Engineer: The target is an AraC-type arabinose-binding/dimerisation domain-containing protein from Brevibacterium, possibly just one domain of it. The site spans several strands and their neighbouring loops, and the binder is a nanobody.

Target sequence: MPTPQIVADTSELEVPPRMSGSAWQLTPPERDLDANIITLPAADEIRAHTGPDLDVLIHVLSGSGTLETAADTLDLSPGLIVWLPRRSTRRFLAGPSGLTYFSVHQRKPGLSIGSRPPLRT

Starting nanobody: EVQVVESGGGLVQPGGSLRLSCAASGFSFSDYNYVMGWYRQAPGNQHERVAIILVNGGPNYPDSVKGRFTISRDNAKNTGYLQMNSLKSEDTAVYYCATLRWYGEVTIDGYWGQGTQVTVSS

Modelled complex:
Amino acid sequence: MPTPQIVADTSELEVPPRMSGSAWQLTPPERDLDANIITLPAADEIRAHTGPDLDVLIHVLSGSGTLETAADTLDLSPGLIVWLPRRSTRRFLAGPSGLTYFSVHQRKPGLSIGSRPPLRT
Amino acid sequence: EVQVVESGGGLVQPGGSLRLSCAASGFSFSDYNYVMGWYRQAPGNQHERVAIILVNGGPNYPDSVKGRFTISRDNAKNTGYLQMNSLKSEDTAVYYCATLRWYGEVTIDGYWGQGTQVTVSS
């Protein structure tokens, strides 16, 4: 039976300067949640996309940026918690010092990367 | 333009080995947190994932190839590899390399090659 454990200390997180993507991932094999610490270097983006059929909650840890939504562009700064509804459209743009945030969502069977080739554009 | 190109396919006897390569251009593995994987499609079947490797995790394989196939990548050469050992006729398929930017709940900029044919036949 798994027991509570410390899985990360964000004050000790070291991110390579050019890294874009997941710098940390929750790994215990028996879990209901997937979680990541996502980082974008300065001026990098996660291009406009539609999210999966699950909600995501993010918590901005450091840096700055913007989040474009269907309705608004939201300014991101440390401490903010942002709710990303299922199937919402979003675009992230990192500010001059980059953007790092914690994300968590339901672990959903079949929400695995590369299970089918996408169509080529 | 981002591209991936597979090579190394061919005709091999059962029990043989092949090494596939996946050359990437238009981006660098070392500059971004890309996921790299290999997929295959045999005639009349859907695509099957045969290997995937995460930047911050180890490789993953389905039971059908576990212990026989090894995925790897060389970030300095911007190239991924699939070592296929103990090949069986069931491994006959077109093999595709794929690379994606992974951001947890979503992957962005999915890129697939044209495929390379592997035929296992006596």

Analyst: All structures and outcomes here are computed predictions, and none is a measurement. Residues are numbered sequentially along each chain, without an antibody numbering scheme.

Engineer: In the binder's CDR3, Tyr103 hydrogen-bonds to target Ser20 and lies against Gly21, Leu40 and Ile46. True or false: with Y103I, predicted binding falls below that of the start.

Analyst: True, it is predicted to bind less well. No reliable pose emerges, so its contacts are unknown. A branched isoleucine probably cannot cover the surface that a flat ring does. The start remains the current lead.

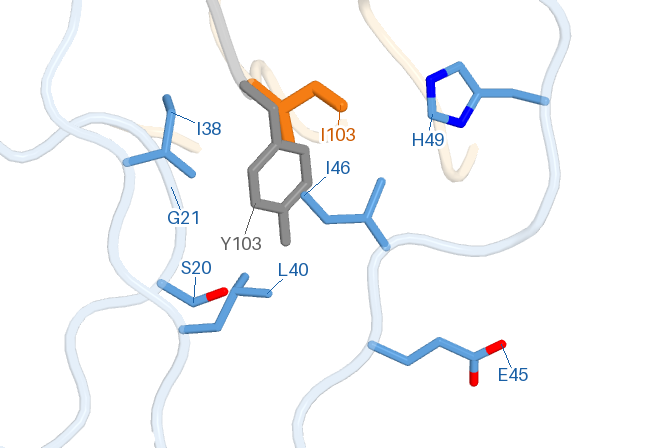
Y103I near target Ser20, Gly21, Leu40 and Ile46, with the old side chain gray, the new one orange and target residues blue. Here and below, any dashes link polar atoms that lie close in one sampled model; the text counts only contacts that most of the models share.

Engineer: Also in CDR3, Trp102 rests on target Ser22 and Gln25, while Gly104 grazes target Asn36, Ile38 and His105. Is W102R+G104N likely to make the binder stickier?

Analyst: No, it is predicted to be less sticky, and its placement is uncertain. Losing the indole or crowding the glycine's space could each be responsible.

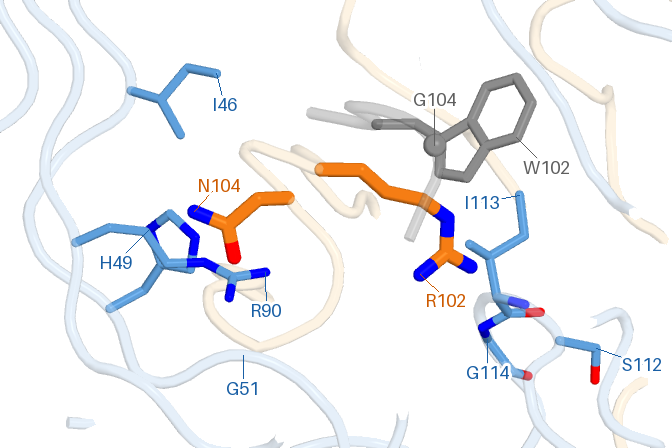
W102R+G104N with target Ile46, His49, Arg90 and Ile113.

Engineer: Leu54 in CDR2 just brushes target Gln25. Does L54I favour binding or disfavour it?

Analyst: Neither, it seems from the prediction. Isoleucine brushes the same residue, and so light a contact may be indifferent to branching. Leu54 stays.

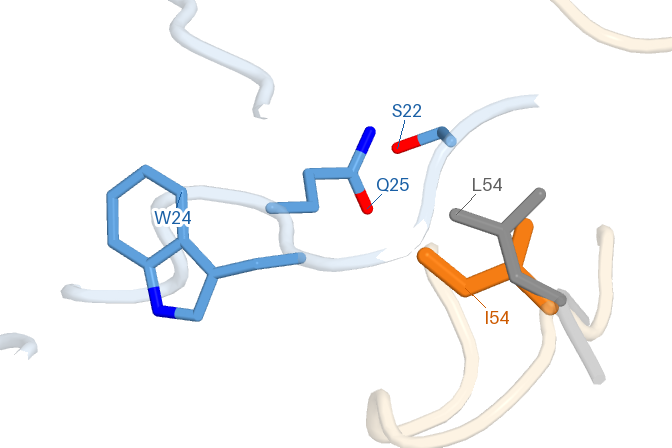
L54I with target Ser22, Trp24 and Gln25.

Engineer: CDR3's Glu105 forms a salt bridge with target Arg90 and touches target Pro52, Val56 and His105. Would W102L+E105D, which also replaces the ring on target Ser22 and Gln25, help or hurt?

Analyst: It is predicted to hurt, and it yields no dependable pose. Aspartate may be too short for the salt bridge, or leucine too small to replace tryptophan. This variant cannot separate the two.

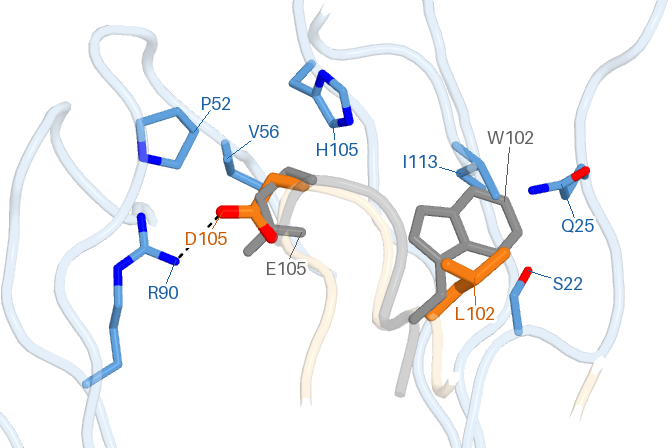
W102L+E105D with target Ser22, Gln25, Pro52, Val56, Arg90 and His105.

Engineer: Asp31 in CDR1 has no lasting contact with the target. Does D31F tend to improve or spoil binding?

Analyst: It tends to improve predicted binding, and this variant becomes the current lead. Phe31 makes no lasting contact either, but binder Asn33 and Arg49 gain hydrogen bonds to the backbones of target Arg18 and Ile113, respectively. The effect may be indirect, since contacts at position 31 do not explain it.

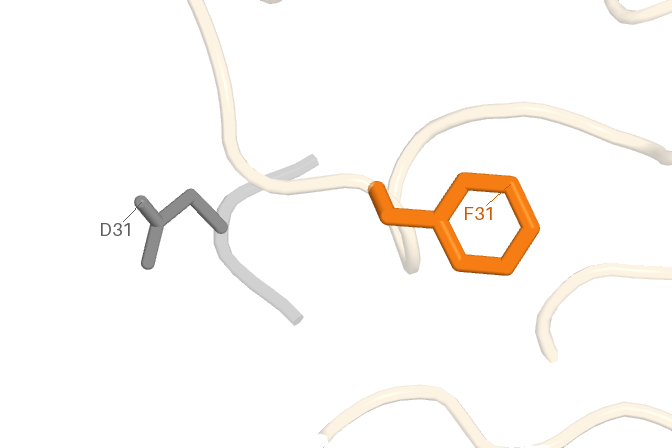
D31F, with no target residue close enough to be drawn.

Engineer: Val55 in CDR2 sits against target Met19. True or false: with V55D, the binder is expected to bind less well than the current lead.

Analyst: True, predicted binding is weaker. Aspartate loses that contact, plausibly because a charged group is a poor partner for a nonpolar methionine.

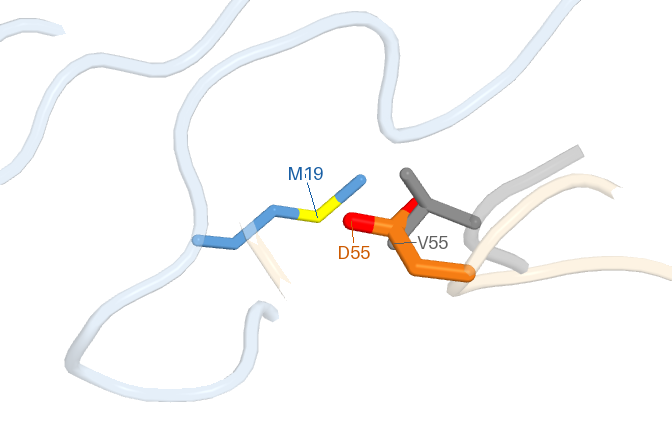
V55D with target Met19.

Engineer: Leu100 in CDR3 does not consistently touch the target. Is L100K likely to make the binder stickier?

Analyst: No, likely less sticky, by the prediction. Lysine finds no steady partner, and the pose shifts. Binder Tyr32 moves from target Met19 to Ser20, while binder Asn33 trades hydrogen bonds to the target backbone at Arg18 and Ser20 for one at Ser22. Leucine may help keep the binder's loops in position.

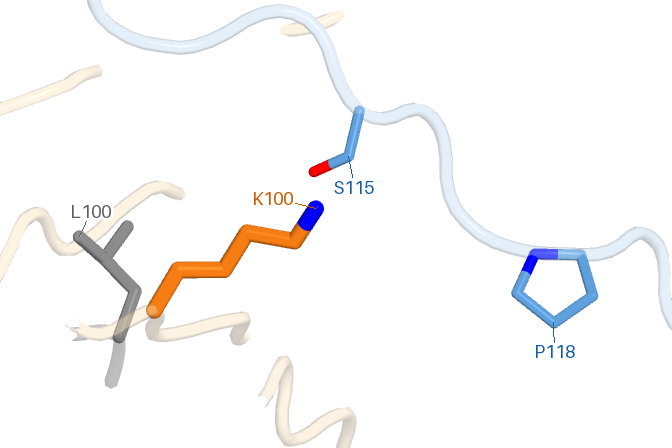
L100K with target Ser115 and Pro118.

Engineer: In the current lead, Trp102 touches target Ser22, Gln25, Asn36 and Ile113. Does W102M favour binding or disfavour it?

Analyst: It disfavours predicted binding. Of those partners, methionine keeps only Ile113. The backbone of binder Ile108 gains a hydrogen bond to target Arg47, but binder Val35 and Tyr39 let go of target Ile113 and Gly114, respectively. The broad indole seems to span a patch that a slim chain cannot.

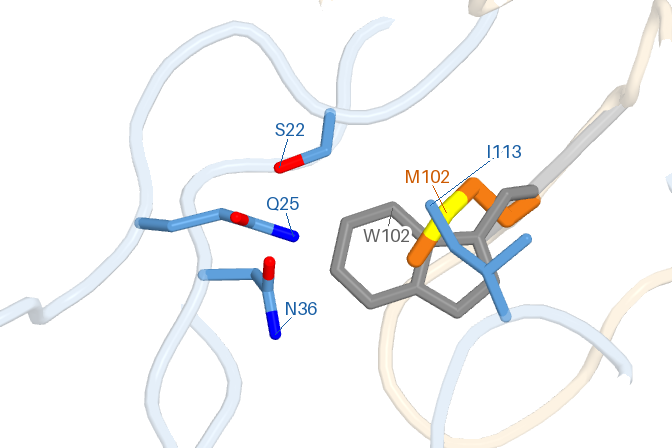
W102M with target Ser22, Gln25, Asn36 and Ile113.

Engineer: L100Q+W102D replaces that same tryptophan and the leucine with no steady contact. Would it help or hurt?

Analyst: Hurt, according to the prediction. Binder Gln100 reaches target Ile113, and binder Asp102 hydrogen-bonds to target Gln25 and, backbone to backbone, Ser22. However, binder Asn33 loses its bond to target Arg18, and binder Tyr39 leaves target Gly114. The new polar contacts apparently do not repay what is lost, though neither substitution can be blamed alone.

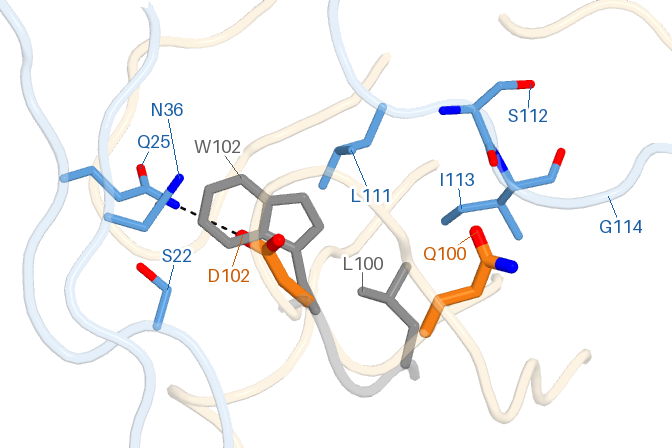
L100Q+W102D with target Ser22, Gln25, Asn36, Ile113 and Gly114.

Engineer: Binder Tyr103 now touches target Ile38 as well as Ser20, Gly21, Leu40 and Ile46, and Trp102 has the partners just described. Does W102H+Y103I tend to improve or spoil binding?

Analyst: It is predicted to spoil it badly, with no trustworthy pose. Shrinking both neighbouring aromatics probably removes much of the loop's packing surface.

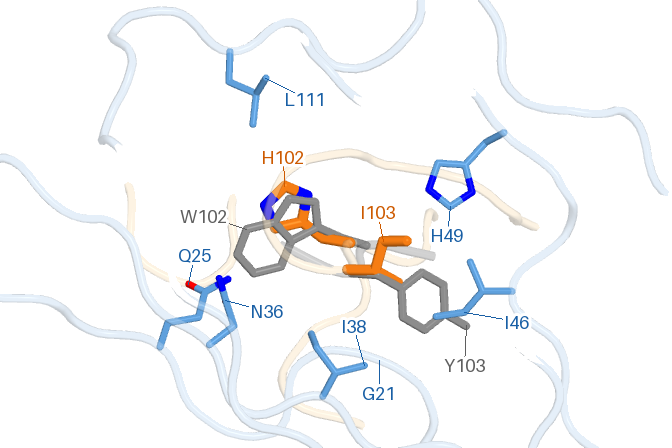
W102H+Y103I with target Gly21, Gln25, Asn36, Ile38 and Ile46.

Engineer: CDR1's Asn33 touches target Met19 and Ser20 and hydrogen-bonds to the target backbone at Arg18 and Ser20. Binder Tyr103 also bonds to Ser20. True or false: with N33T+Y103F, predicted binding drops below the current lead's.

Analyst: False; it is predicted to bind better and becomes the current lead. Binder Thr33 keeps only the packing on target Ser20. Binder Phe103 loses Ser20 but still covers target Gly21, Ile38, Leu40 and Ile46. Binder Tyr32 leaves target Met19 and pairs its backbone with that of Ser20. The ring at 103 seems to matter more than the hydroxyl, but the gain belongs to the pair of substitutions.

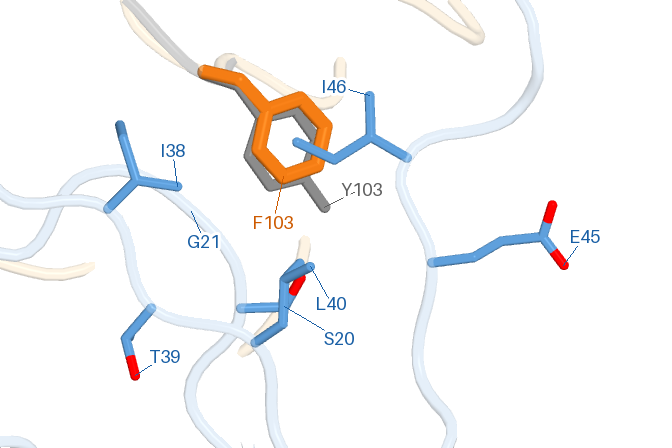
Y103F with target Ser20, Gly21, Ile38, Leu40 and Ile46.

Engineer: Ile108 in CDR3 now leans on target Arg47. Is I108P likely to make the binder stickier?

Analyst: No, it is expected to be less sticky. Proline holds no stable contact, and its ring may also restrict the loop's backbone unfavourably.

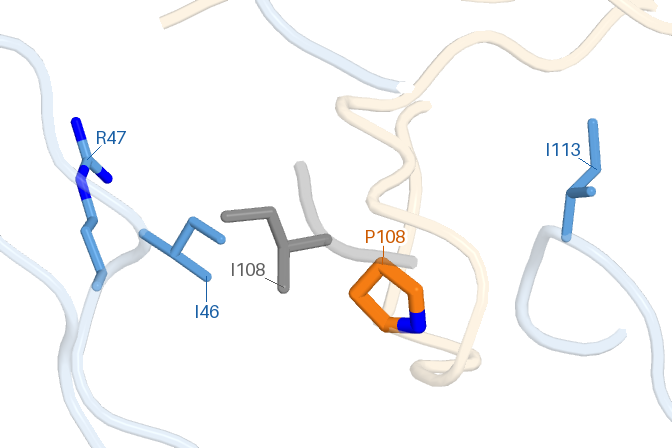
I108P with target Ile46, Arg47 and Ile113.

Engineer: W102D+I108P replaces that isoleucine together with Trp102, currently against target Ser22, Gln25 and Ile113. Does it favour binding or disfavour it?

Analyst: It strongly disfavours predicted binding. Binder Asp102 again hydrogen-bonds to target Ser22 and Gln25, while binder Pro108 only skims target Ile46. Target Ile113 exchanges binder Ile52 for Tyr39, the backbone of binder Glu105 bonds to target Lys108, and binder Phe103 loses target Ile38. The drop exceeds that of I108P alone, suggesting that these hydrogen bonds cannot replace the indole's packing.

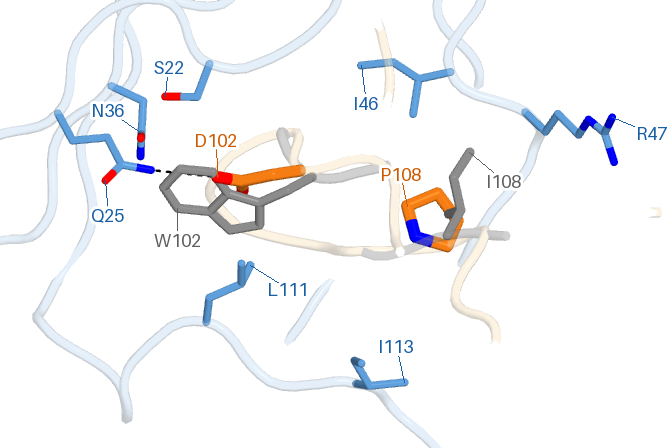
W102D+I108P with target Ser22, Gln25, Ile46, Arg47 and Ile113.

Engineer: Binder Phe103 covers target Gly21, Ile38, Leu40 and Ile46. Would F103Q help or hurt?

Analyst: It is computed to hurt. Glutamine retains only Ile46. As with isoleucine earlier, this suggests that the nonpolar patch prefers an aromatic ring.

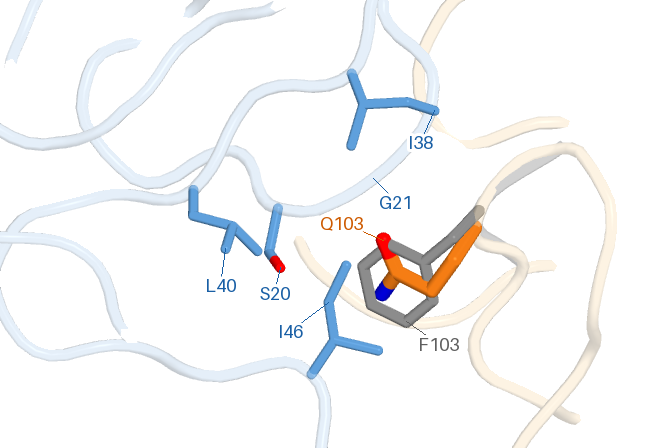
F103Q with target Gly21, Ile38, Leu40 and Ile46.

Engineer: Gly58 in CDR2 has no persistent target contact. Does G58I tend to improve or spoil binding?

Analyst: It tends to improve modelled binding, so it joins the current lead. Isoleucine only grazes target Gln25, but binder Val55 gains packing on target Gly21, and binder Ile108 on target Ile46. Replacing a flexible glycine may steady CDR2, as the direct contact explains little.

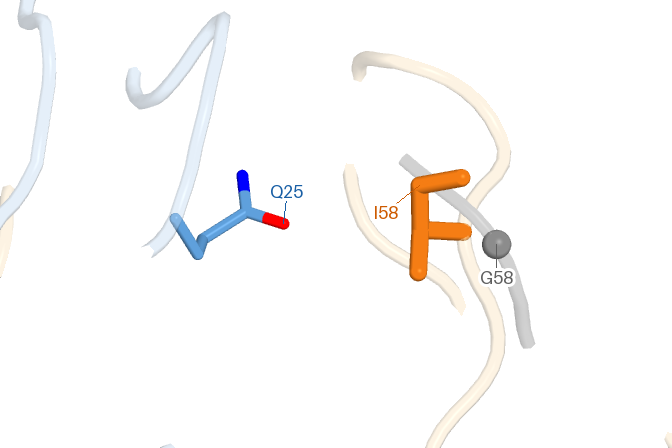
G58I with target Gln25.

Engineer: Which design is best overall?

Analyst: The one carrying D31F+N33T+G58I+Y103F. It is predicted to bind far better than the start, and its interface is modelled with confidence.

Final nanobody: EVQVVESGGGLVQPGGSLRLSCAASGFSFSFYTYVMGWYRQAPGNQHERVAIILVNGIPNYPDSVKGRFTISRDNAKNTGYLQMNSLKSEDTAVYYCATLRWFGEVTIDGYWGQGTQVTVSS

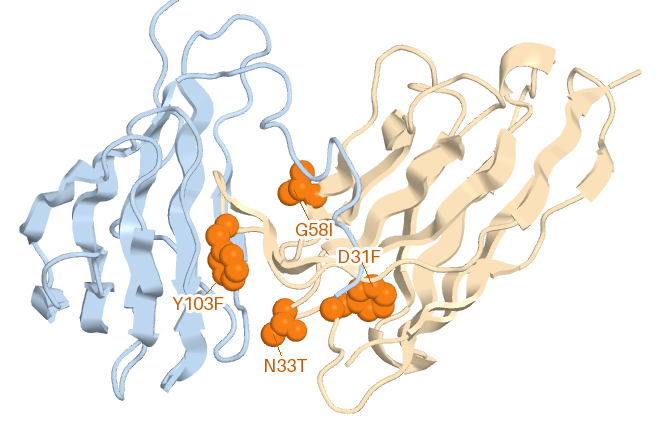
The whole final complex, with the target pale blue, the binder pale orange and side chains that differ from the start as orange spheres.

Engineer: What does this target want from a binder?

Analyst: The predictions favour two adjacent aromatics in CDR3: tryptophan at 102 across target Ser22, Gln25, Asn36 and Ile113, and a ring at 103 on target Gly21, Ile38, Leu40 and Ile46, best seen as phenylalanine alongside binder Thr33. They also favour nonpolar support from binder Val55 on target Met19 and binder Ile108 on target Ile46 and His49. Binder Phe31, Ile58 and Leu100 are preferred despite little direct contact.

Modelled salt bridges join binder Arg101, Glu105 and Asp109 to target Asp44, Arg90 and Arg47, respectively, while framework Tyr39, His47, Arg49 and Trp112 hold the target loop from Ile113 to Pro118. No variant tests these individually. The predictions argue against shrinking Trp102, removing the ring at 103, or placing aspartate at 55, lysine at 100 or proline at 108.